Side-chain substitutions in a nanobody against a putative nucleotidyltransferase

The target was a putative nucleotidyltransferase from Pseudomonadota: MTFDITTYHFYQKLIQLPFVEKIILFGSRANGTFRPKSDIDIAIFCPSADTYQWNEVLNIIEDADTLLSIDCINLNDLPSNSSLKATIEANGIVIYEKIKS

The starting binder was a nanobody, numbered sequentially along its chain: QVQLQESGGGLVQAGGSLRLSCTTSGLTGILYQMSWFRQAPGEEREFVGAIVIRDGSTDYADSVKGRFTISRDNAKNTFYLQMNSLKTEDTAVYYCAAIIIDPERGYPLKRYWGQGTQVTVSS

Backbone model:
Amino acid sequence: MTFDITTYHFYQKLIQLPFVEKIILFGSRANGTFRPKSDIDIAIFCPSADTYQWNEVLNIIEDADTLLSIDCINLNDLPSNSSLKATIEANGIVIYEKIKS
Amino acid sequence: QVQLQESGGGLVQAGGSLRLSCTTSGLTGILYQMSWFRQAPGEEREFVGAIVIRDGSTDYADSVKGRFTISRDNAKNTFYLQMNSLKTEDTAVYYCAAIIIDPERGYPLKRYWGQGTQVTVSS
Repeated sequence: MTFDITTYHFYQKLIQLPFVEKIILFGSRANGTFRPKSDIDIAIFCPSADTYQWNEVLNIIEDADTLLSIDCINLNDLPSNSSLKATIEANGIVIYEKIKS
Repeated sequence: QVQLQESGGGLVQAGGSLRLSCTTSGLTGILYQMSWFRQAPGEEREFVGAIVIRDGSTDYADSVKGRFTISRDNAKNTFYLQMNSLKTEDTAVYYCAAIIIDPERGYPLKRYWGQGTQVTVSS
């Protein structure tokens, strides 16, 4: 059985949100060290999102169509000097990027 | 063992006012945001408003703007939802929700929910 995060309903719902600009898969599923029960770690780039919009993201994550734990990070909450932010940007896999008009 | 406790719900006439409280305990990290949601029978849970702890900024759903106000009492770890000019469509179970910063990671990770308090607005 293959794992493809882009086939999940939660992924499909996230990419329909107009304020979501990019989704990055990180952690063990991005670097190939994951096990079947490993968490799903995603970072979302949504610089214009307000508190209402970020809570919509969390609603989608909490109702996700998987029993796996999902860690969902608002990338703008990470400081520019964060080692986690640097790791996500260097080693993460971009699984969605909104097309600019 | 983060716990949120709502109180202050009840029955009120349309046009009236009610103040809900949300008290936090058992925090394992730093409180980042407090939000209020509501759910009427047969409906999906609806965002009401939020306050960001660091700068005190607030945001509200269009349906409640100008009528509802979120505030906090820093001394008591208590948050309030002041509801004015209540309408029958405001009848719902009201929930508070907290987003907590994990001190090891330094970013918000998890949203915790209260048990809910019933608000009933009679015509």

All structures and effects described here are a structural model's predictions, plausible but never measured.

Design 1. S35N and L109E were introduced into the starting binder. S35, in CDR1, had only grazed target N55, and L109, in CDR3, had made no lasting contact. The predicted hold on the target became tighter, and this design became the incumbent, the best so far and the basis for further substitutions. N35 hydrogen-bonded to target N55, while binder Q33 lost its bond to that residue. E109 packed against target W54 and hydrogen-bonded to it, and its backbone bonded to that of target C72, on a strand. These polar contacts may have outweighed the cost of placing a glutamate near the like charge of target D77, although neither substitution could be credited alone.

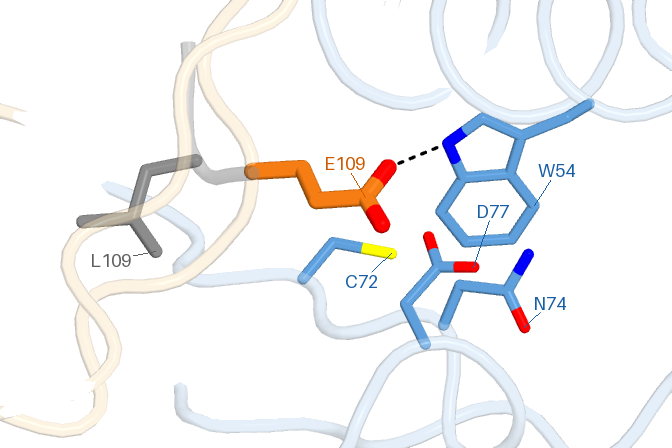
L109E is shown with target W54, C72, N74 and D77, with the old side chain gray, the new one orange and the target's residues blue. Each close-up shows one of several predicted models, with close polar atoms joined by dashes; some don't hold up in repeat predictions, and the text doesn't count them.

Design 2. Y32S was combined with Y107W. Y32, in CDR1, had packed against target D77 and hydrogen-bonded to it. Y107, in CDR3, had no stable contact in the incumbent, although in the starting binder it had rested on target I73, L78 and L84. Our model estimated that the pair greatly boosted binding, and both were carried forward. S32 only brushed target D77, whereas W107 settled against target L78, P79 and L84. Binder Q33 also gained a hydrogen bond to the backbone of target T51. A broad indole ring suits such a nonpolar patch, but removing the bulk of Y32 could also have contributed.

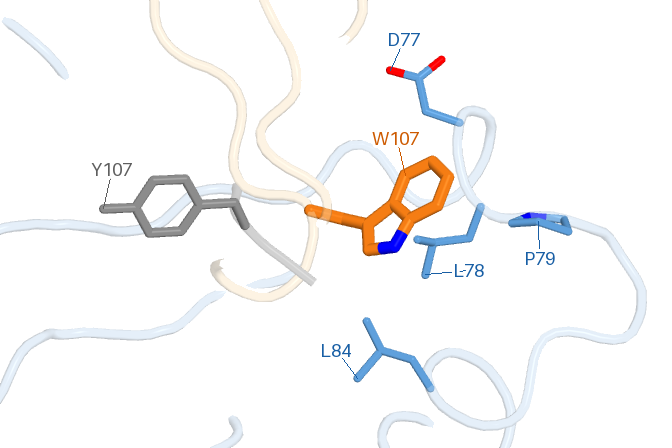
Y107W is shown with target D77, L78, P79 and L84.

Design 3. G106W and E109Y were both made in CDR3. G106 had lightly touched target I73 and L84, and E109 had engaged target W54 and the C72 backbone. It seemed from the prediction that the pair left affinity much lower, so the incumbent stood. Y109 kept the backbone bond, packed against target W54, N74 and D77, and hydrogen-bonded to D77 instead of W54. W106 lay against target L84, but its neighbor W107 lost all three of its packing partners. One inference was that the new bulk had displaced W107, at a cost the added contacts did not repay.

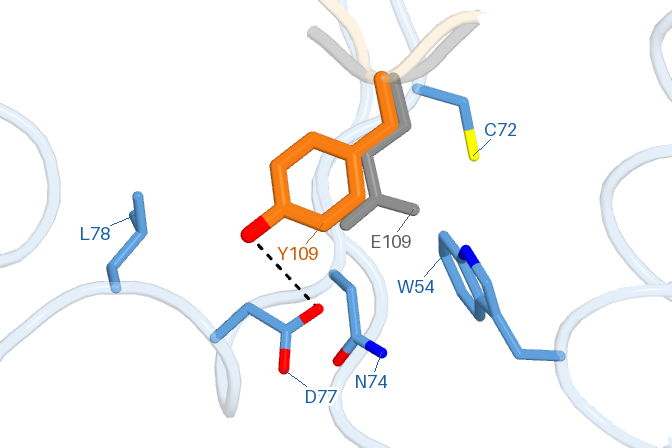
E109Y is shown with target W54, C72, N74, D77 and L78.

Design 4. N35S was paired with E109H. The binder's N35 had hydrogen-bonded to target N55, and its E109 to target W54. By the model's estimate, the pair probably impaired binding severely, and it was set aside. S35 still bonded to target N55, and H109, like the earlier tyrosine, kept the backbone bond to target C72 while trading the W54 hydrogen bond for one to D77. Binder Q33 switched from the target's T51 backbone to N55, and W107 left target L84. These shifts suggested a less favorable seating, although either substitution could have caused them.

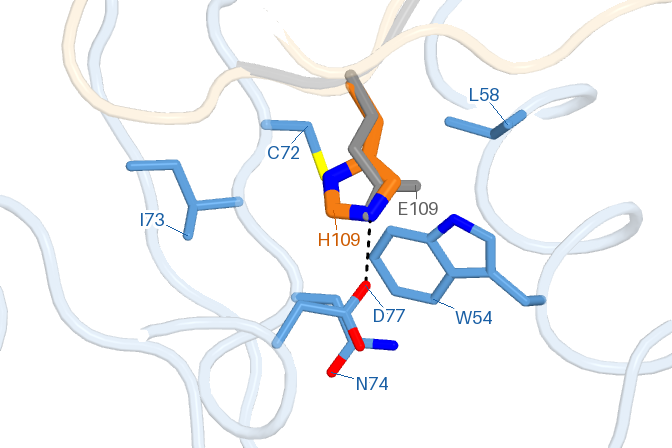
E109H is shown with target W54, L58, C72, I73, N74 and D77.

Design 5. R111L replaced a CDR3 arginine that had hydrogen-bonded to target N55 and N59, packed against L58 and E62, and formed a salt bridge with E62. If leucine was introduced here, the model predicted, binding would weaken drastically. The incumbent was retained. The variant could not be placed on the target with confidence, so its contacts were unknown. Leucine can pack against a nonpolar residue such as target L58, but it supplies neither charge nor side-chain hydrogen bonds, which probably explained the loss.

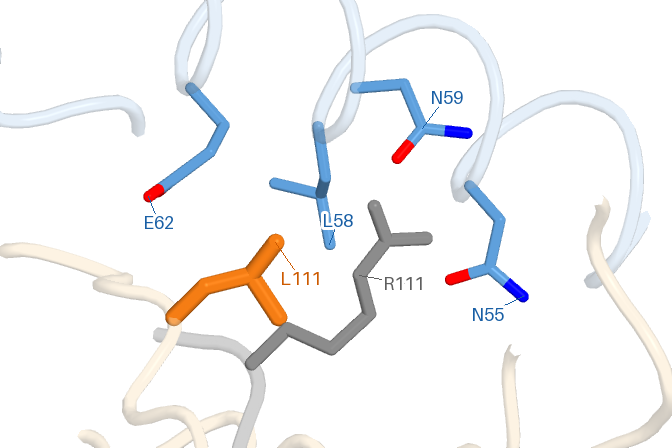
R111L is shown with target N55, L58, N59 and E62.

Design 6. R111Q put a neutral, polar side chain in place of the same arginine, which had spanned the target's helix from N55 to E62. Predicted affinity for the variant fell steeply, and the incumbent kept its place. Again, no reliable binding arrangement emerged. Glutamine can donate hydrogen bonds, but it is shorter than arginine and cannot form a salt bridge. Polarity alone therefore appeared insufficient.

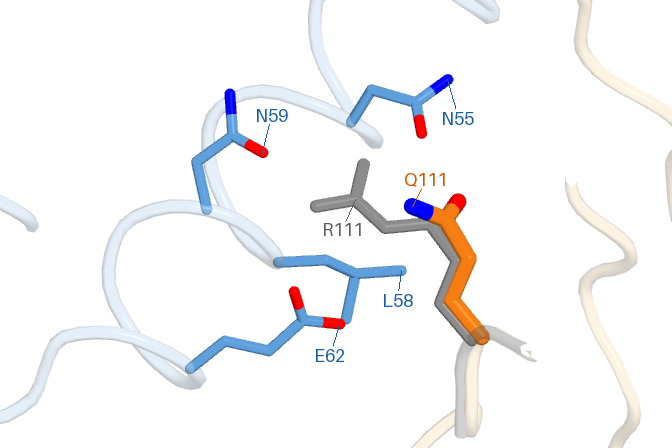
R111Q is shown with target N55, L58, N59 and E62, with the variant superimposed on the earlier design's pose.

Design 7. R54K exchanged one positive side chain for another in CDR2, where the binder's R54 had made no persistent contact with the target. The modelled hold on the target grew tighter, and this design became the incumbent. K54 made no persistent contact either, so the contacts did not explain the gain.

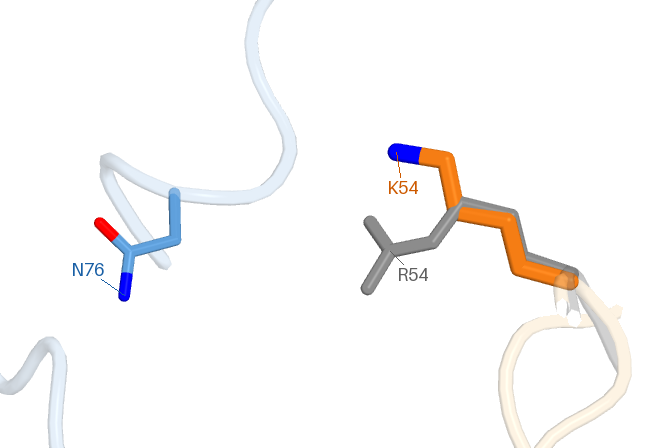
The binder's R54K is shown with target N76.

Design 8. I101V and G106A each altered a CDR3 residue by one carbon. I101 had packed against target D77, and G106 had skimmed target I73 and L84. Our model estimated that the two together greatly diminished binding, and neither was kept. V101 had no regular contact with the target, A106 touched it as lightly as glycine had, and binder W107 lost target P79. The shorter valine may have lacked the necessary reach, and even a methyl group at position 106 may have disturbed the loop. The two effects could not be separated.

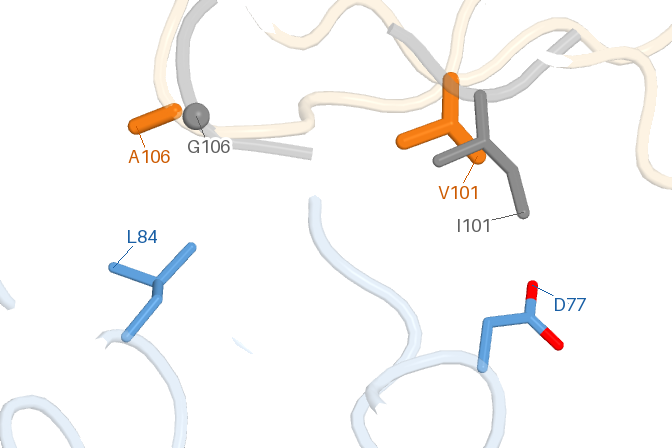
G106A and I101V are shown with target D77 and L84.

Design 9. W107Y was combined with E109N. W107 had covered target L78, P79 and L84, while E109 had bonded to target W54 and C72 and lain near the negative D77. Computed affinity seemed to remain about where it was, and the incumbent was unchanged. Y107 kept target L78 and P79 but not L84. N109 preserved the W54 and C72 contacts and replaced the like-charge pairing with a hydrogen bond to D77. A loss at one position might have offset a gain at the other, or both might have been nearly neutral. In this combination, at least, neither the tryptophan nor the negative charge was essential.

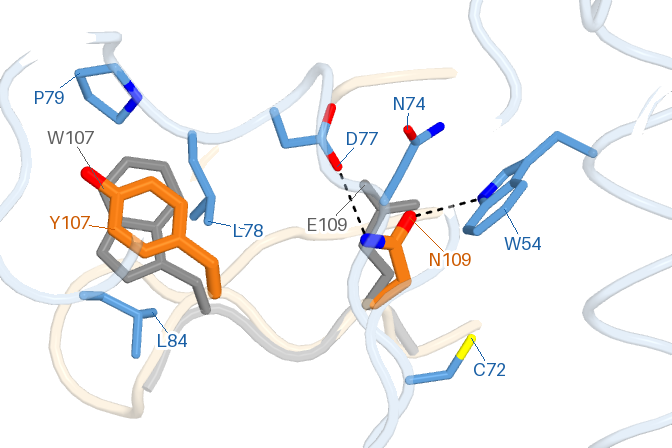
E109N and W107Y are shown with target W54, C72, N74, D77, L78, P79 and L84.

Design 10. D59L, in CDR2, was made together with E109D. The binder's D59 had packed against target T51 and hydrogen-bonded to it, and E109 had done likewise with target W54. The prediction was that the pair probably did great harm to binding, so it was dropped. The model found no convincing placement for the variant. Leucine could not reproduce the side-chain bond to T51, and aspartate kept a negative charge on a shorter side chain. Either might have been responsible. Length alone was a doubtful explanation, since the similarly sized asparagine had been accommodated at position 109.

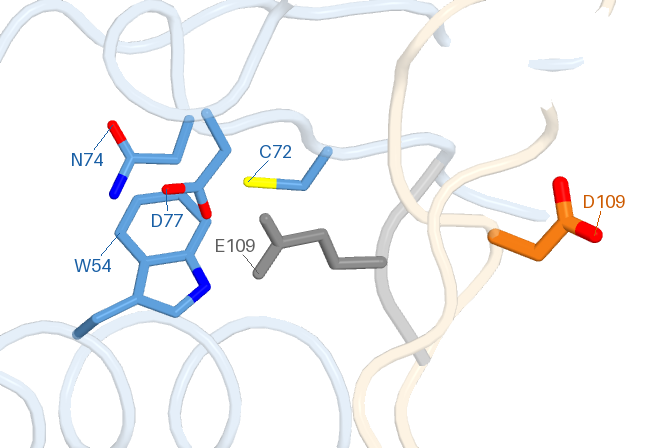
E109D is shown with target W54, C72, N74 and D77.

Design 11. R111Y placed an aromatic ring where the binder's arginine had met target N55, L58, N59 and E62. With tyrosine introduced, binding was expected to weaken markedly, and the incumbent remained. This variant also lacked a dependable pose. Nonpolar, amide and aromatic replacements had now fared alike, suggesting that the site called for arginine's combination of reach, hydrogen-bond donors and positive charge.

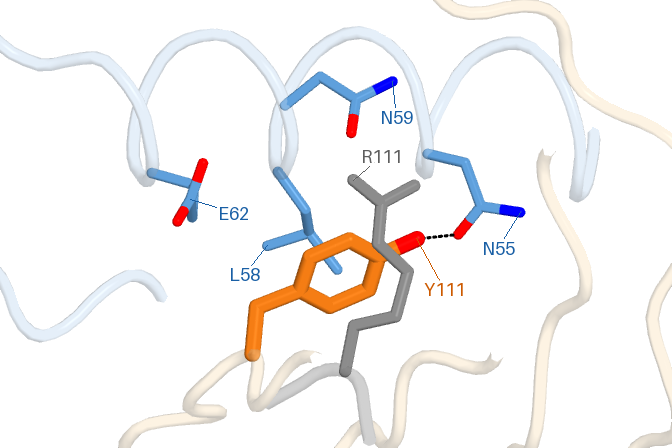
R111Y is shown with target N55, L58, N59 and E62.

Design 12. N35S was made alone, shortening the CDR1 side chain that had hydrogen-bonded to target N55. Predicted affinity went down, and the asparagine was retained. S35 made only glancing contact with N55. As in design 4, binder Q33 gave up the target's T51 backbone for N55, and binder R111 gained a bond to the N55 backbone. Serine had managed a bond to N55 in that earlier design, so asparagine's advantage probably lay in engaging N55 more dependably while leaving Q33 free for T51.

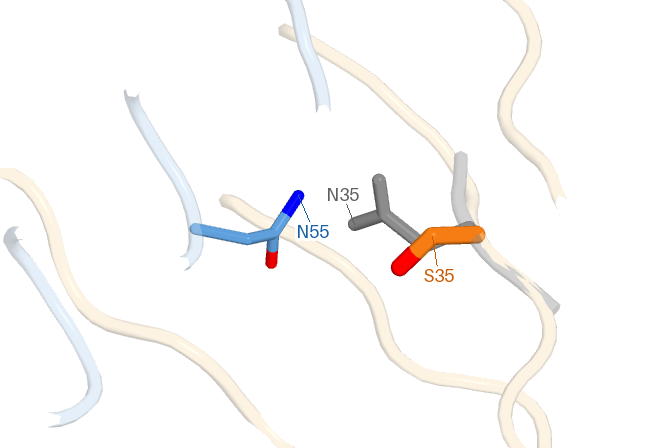
N35S is shown with target N55.

Design 13. G106L added a branched, nonpolar side chain where the binder's glycine had just reached target I73 and L84. The computed hold on the target became far looser, and the incumbent stood. L106 packed against L84, while binder W107 moved from target L78 and P79 to F26 and I73. All three designs that replaced G106 had fared much worse and lost the contact between W107 and P79, and here the substitution acted alone. Glycine probably provided the room or backbone freedom needed to position its aromatic neighbor.

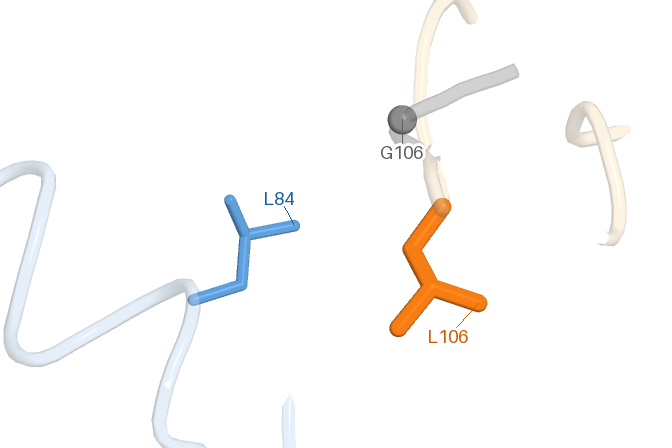
G106L is shown with target L84.

Design 14. E109R and R111L together moved a positive charge two places along CDR3. E109 had bonded to target W54 and C72 near D77, and R111 had formed the salt bridge with target E62. Our model estimated that the pair sharply diminished binding, and it was not adopted. No trustworthy pose was obtained. An arginine near target D77 might in principle have been attractive, but it did not compensate here. Because R111L alone had given a similar result, little could be learned about E109R itself.

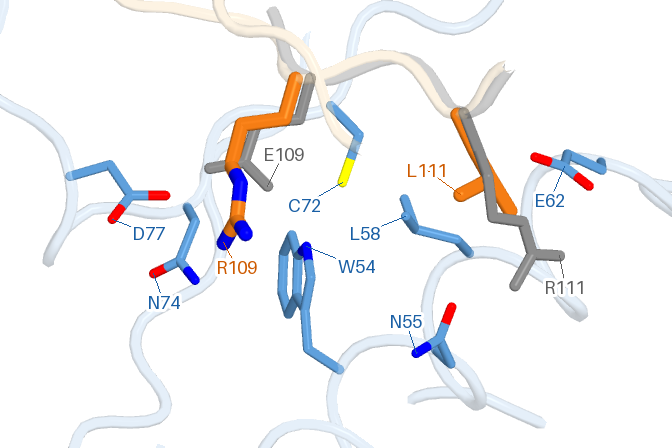
E109R and R111L are shown with target W54, N55, L58, E62, C72, N74 and D77, with the variant overlaid on the earlier design's pose.

Design 15. D59S and I101A shortened two binder side chains. D59 had both bonded to and packed against target T51, and I101 had leaned on target D77. The pair appeared to leave predicted affinity lower, and the incumbent was kept. S59 preserved the hydrogen bond but not the packing, although binder F47 now rested against T51. A101, like the earlier valine, made no lasting contact. Reduced packing was a plausible cause, but it could not be assigned to one position.

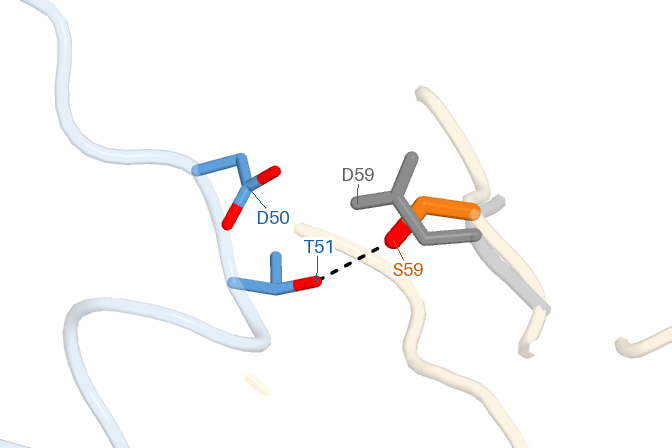
D59S is shown with target D50 and T51.

Design 16. Q33F, in CDR1, was paired with P108R, in CDR3. Q33 had packed against target T51 and bonded to its backbone, and P108 had packed against target D71. According to the model, the pair probably impaired binding substantially, and the incumbent stayed. F33 packed against target T51 and W54 but lost the hydrogen bond. R108 kept the packing on D71 and formed salt bridges with target D41 and D71. These additions may not have repaid the loss of the Q33 bond or of proline's constraint on the loop, though neither cause was isolated.

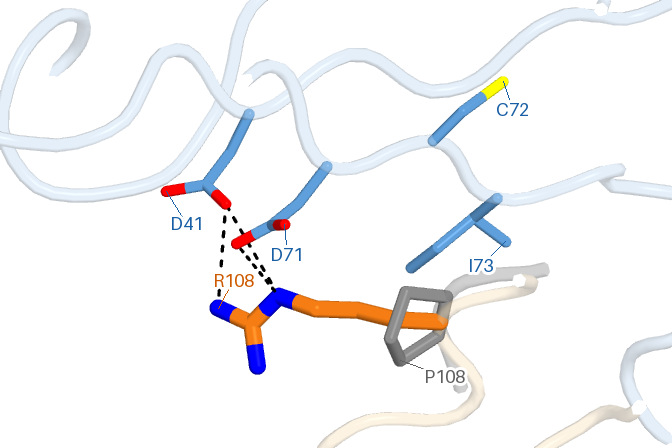
P108R is shown with target D41, D71, C72 and I73.

The best design overall was design 7, which carried Y32S, S35N, R54K, Y107W and L109E. It was predicted to bind far better than the starting nanobody, and its interface was modelled with confidence.

Its sequence was: QVQLQESGGGLVQAGGSLRLSCTTSGLTGILSQMNWFRQAPGEEREFVGAIVIKDGSTDYADSVKGRFTISRDNAKNTFYLQMNSLKTEDTAVYYCAAIIIDPERGWPEKRYWGQGTQVTVSS

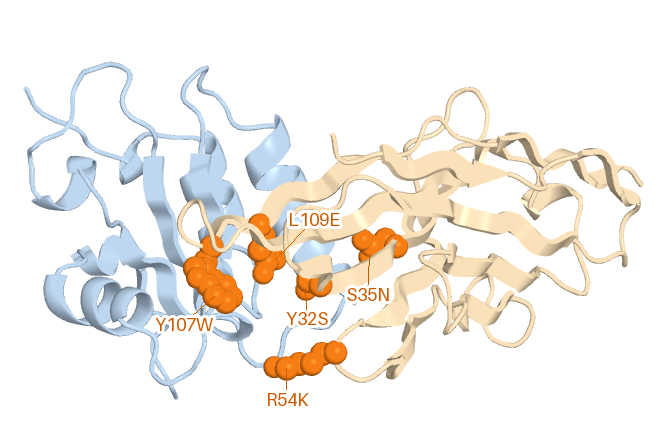
The final complex is shown with the target pale blue, the binder pale orange and the side chains that differ from the start as orange spheres.

Against this target, the predictions favored polar contacts along the helix from T51 to E62, supported by packing. The clearest requirement was arginine at binder position 111, facing target N55, L58, N59 and E62. Asparagine was preferred to serine at binder position 35, opposite target N55. Target T51 was well served by the hydrogen bonds and packing of binder Q33 and D59, although neither was varied alone. Binder F37, F47, A50 and I99 packed against target N55, Y52, T51 and L58, respectively, and were not varied.

Around the target's strand and the loop that followed it, the predictions favored an aromatic residue at binder position 107, lying on target L78 and P79, with tryptophan also reaching L84. Glycine was preferred just before it. The best-performing designs had glutamate or asparagine at position 109, hydrogen-bonding to target W54 while the backbone paired with C72. They also kept binder I101 against target D77 and P108 against target D71. Serine at binder position 32 and lysine at 54 were carried along without a clear explanation from their contacts. The predictions argued most firmly against replacing R111 or adding a side chain at position 106 and, more tentatively, against shortening I101, placing a ring at 109 or giving up the hydrogen bonds to target T51 for nonpolar bulk.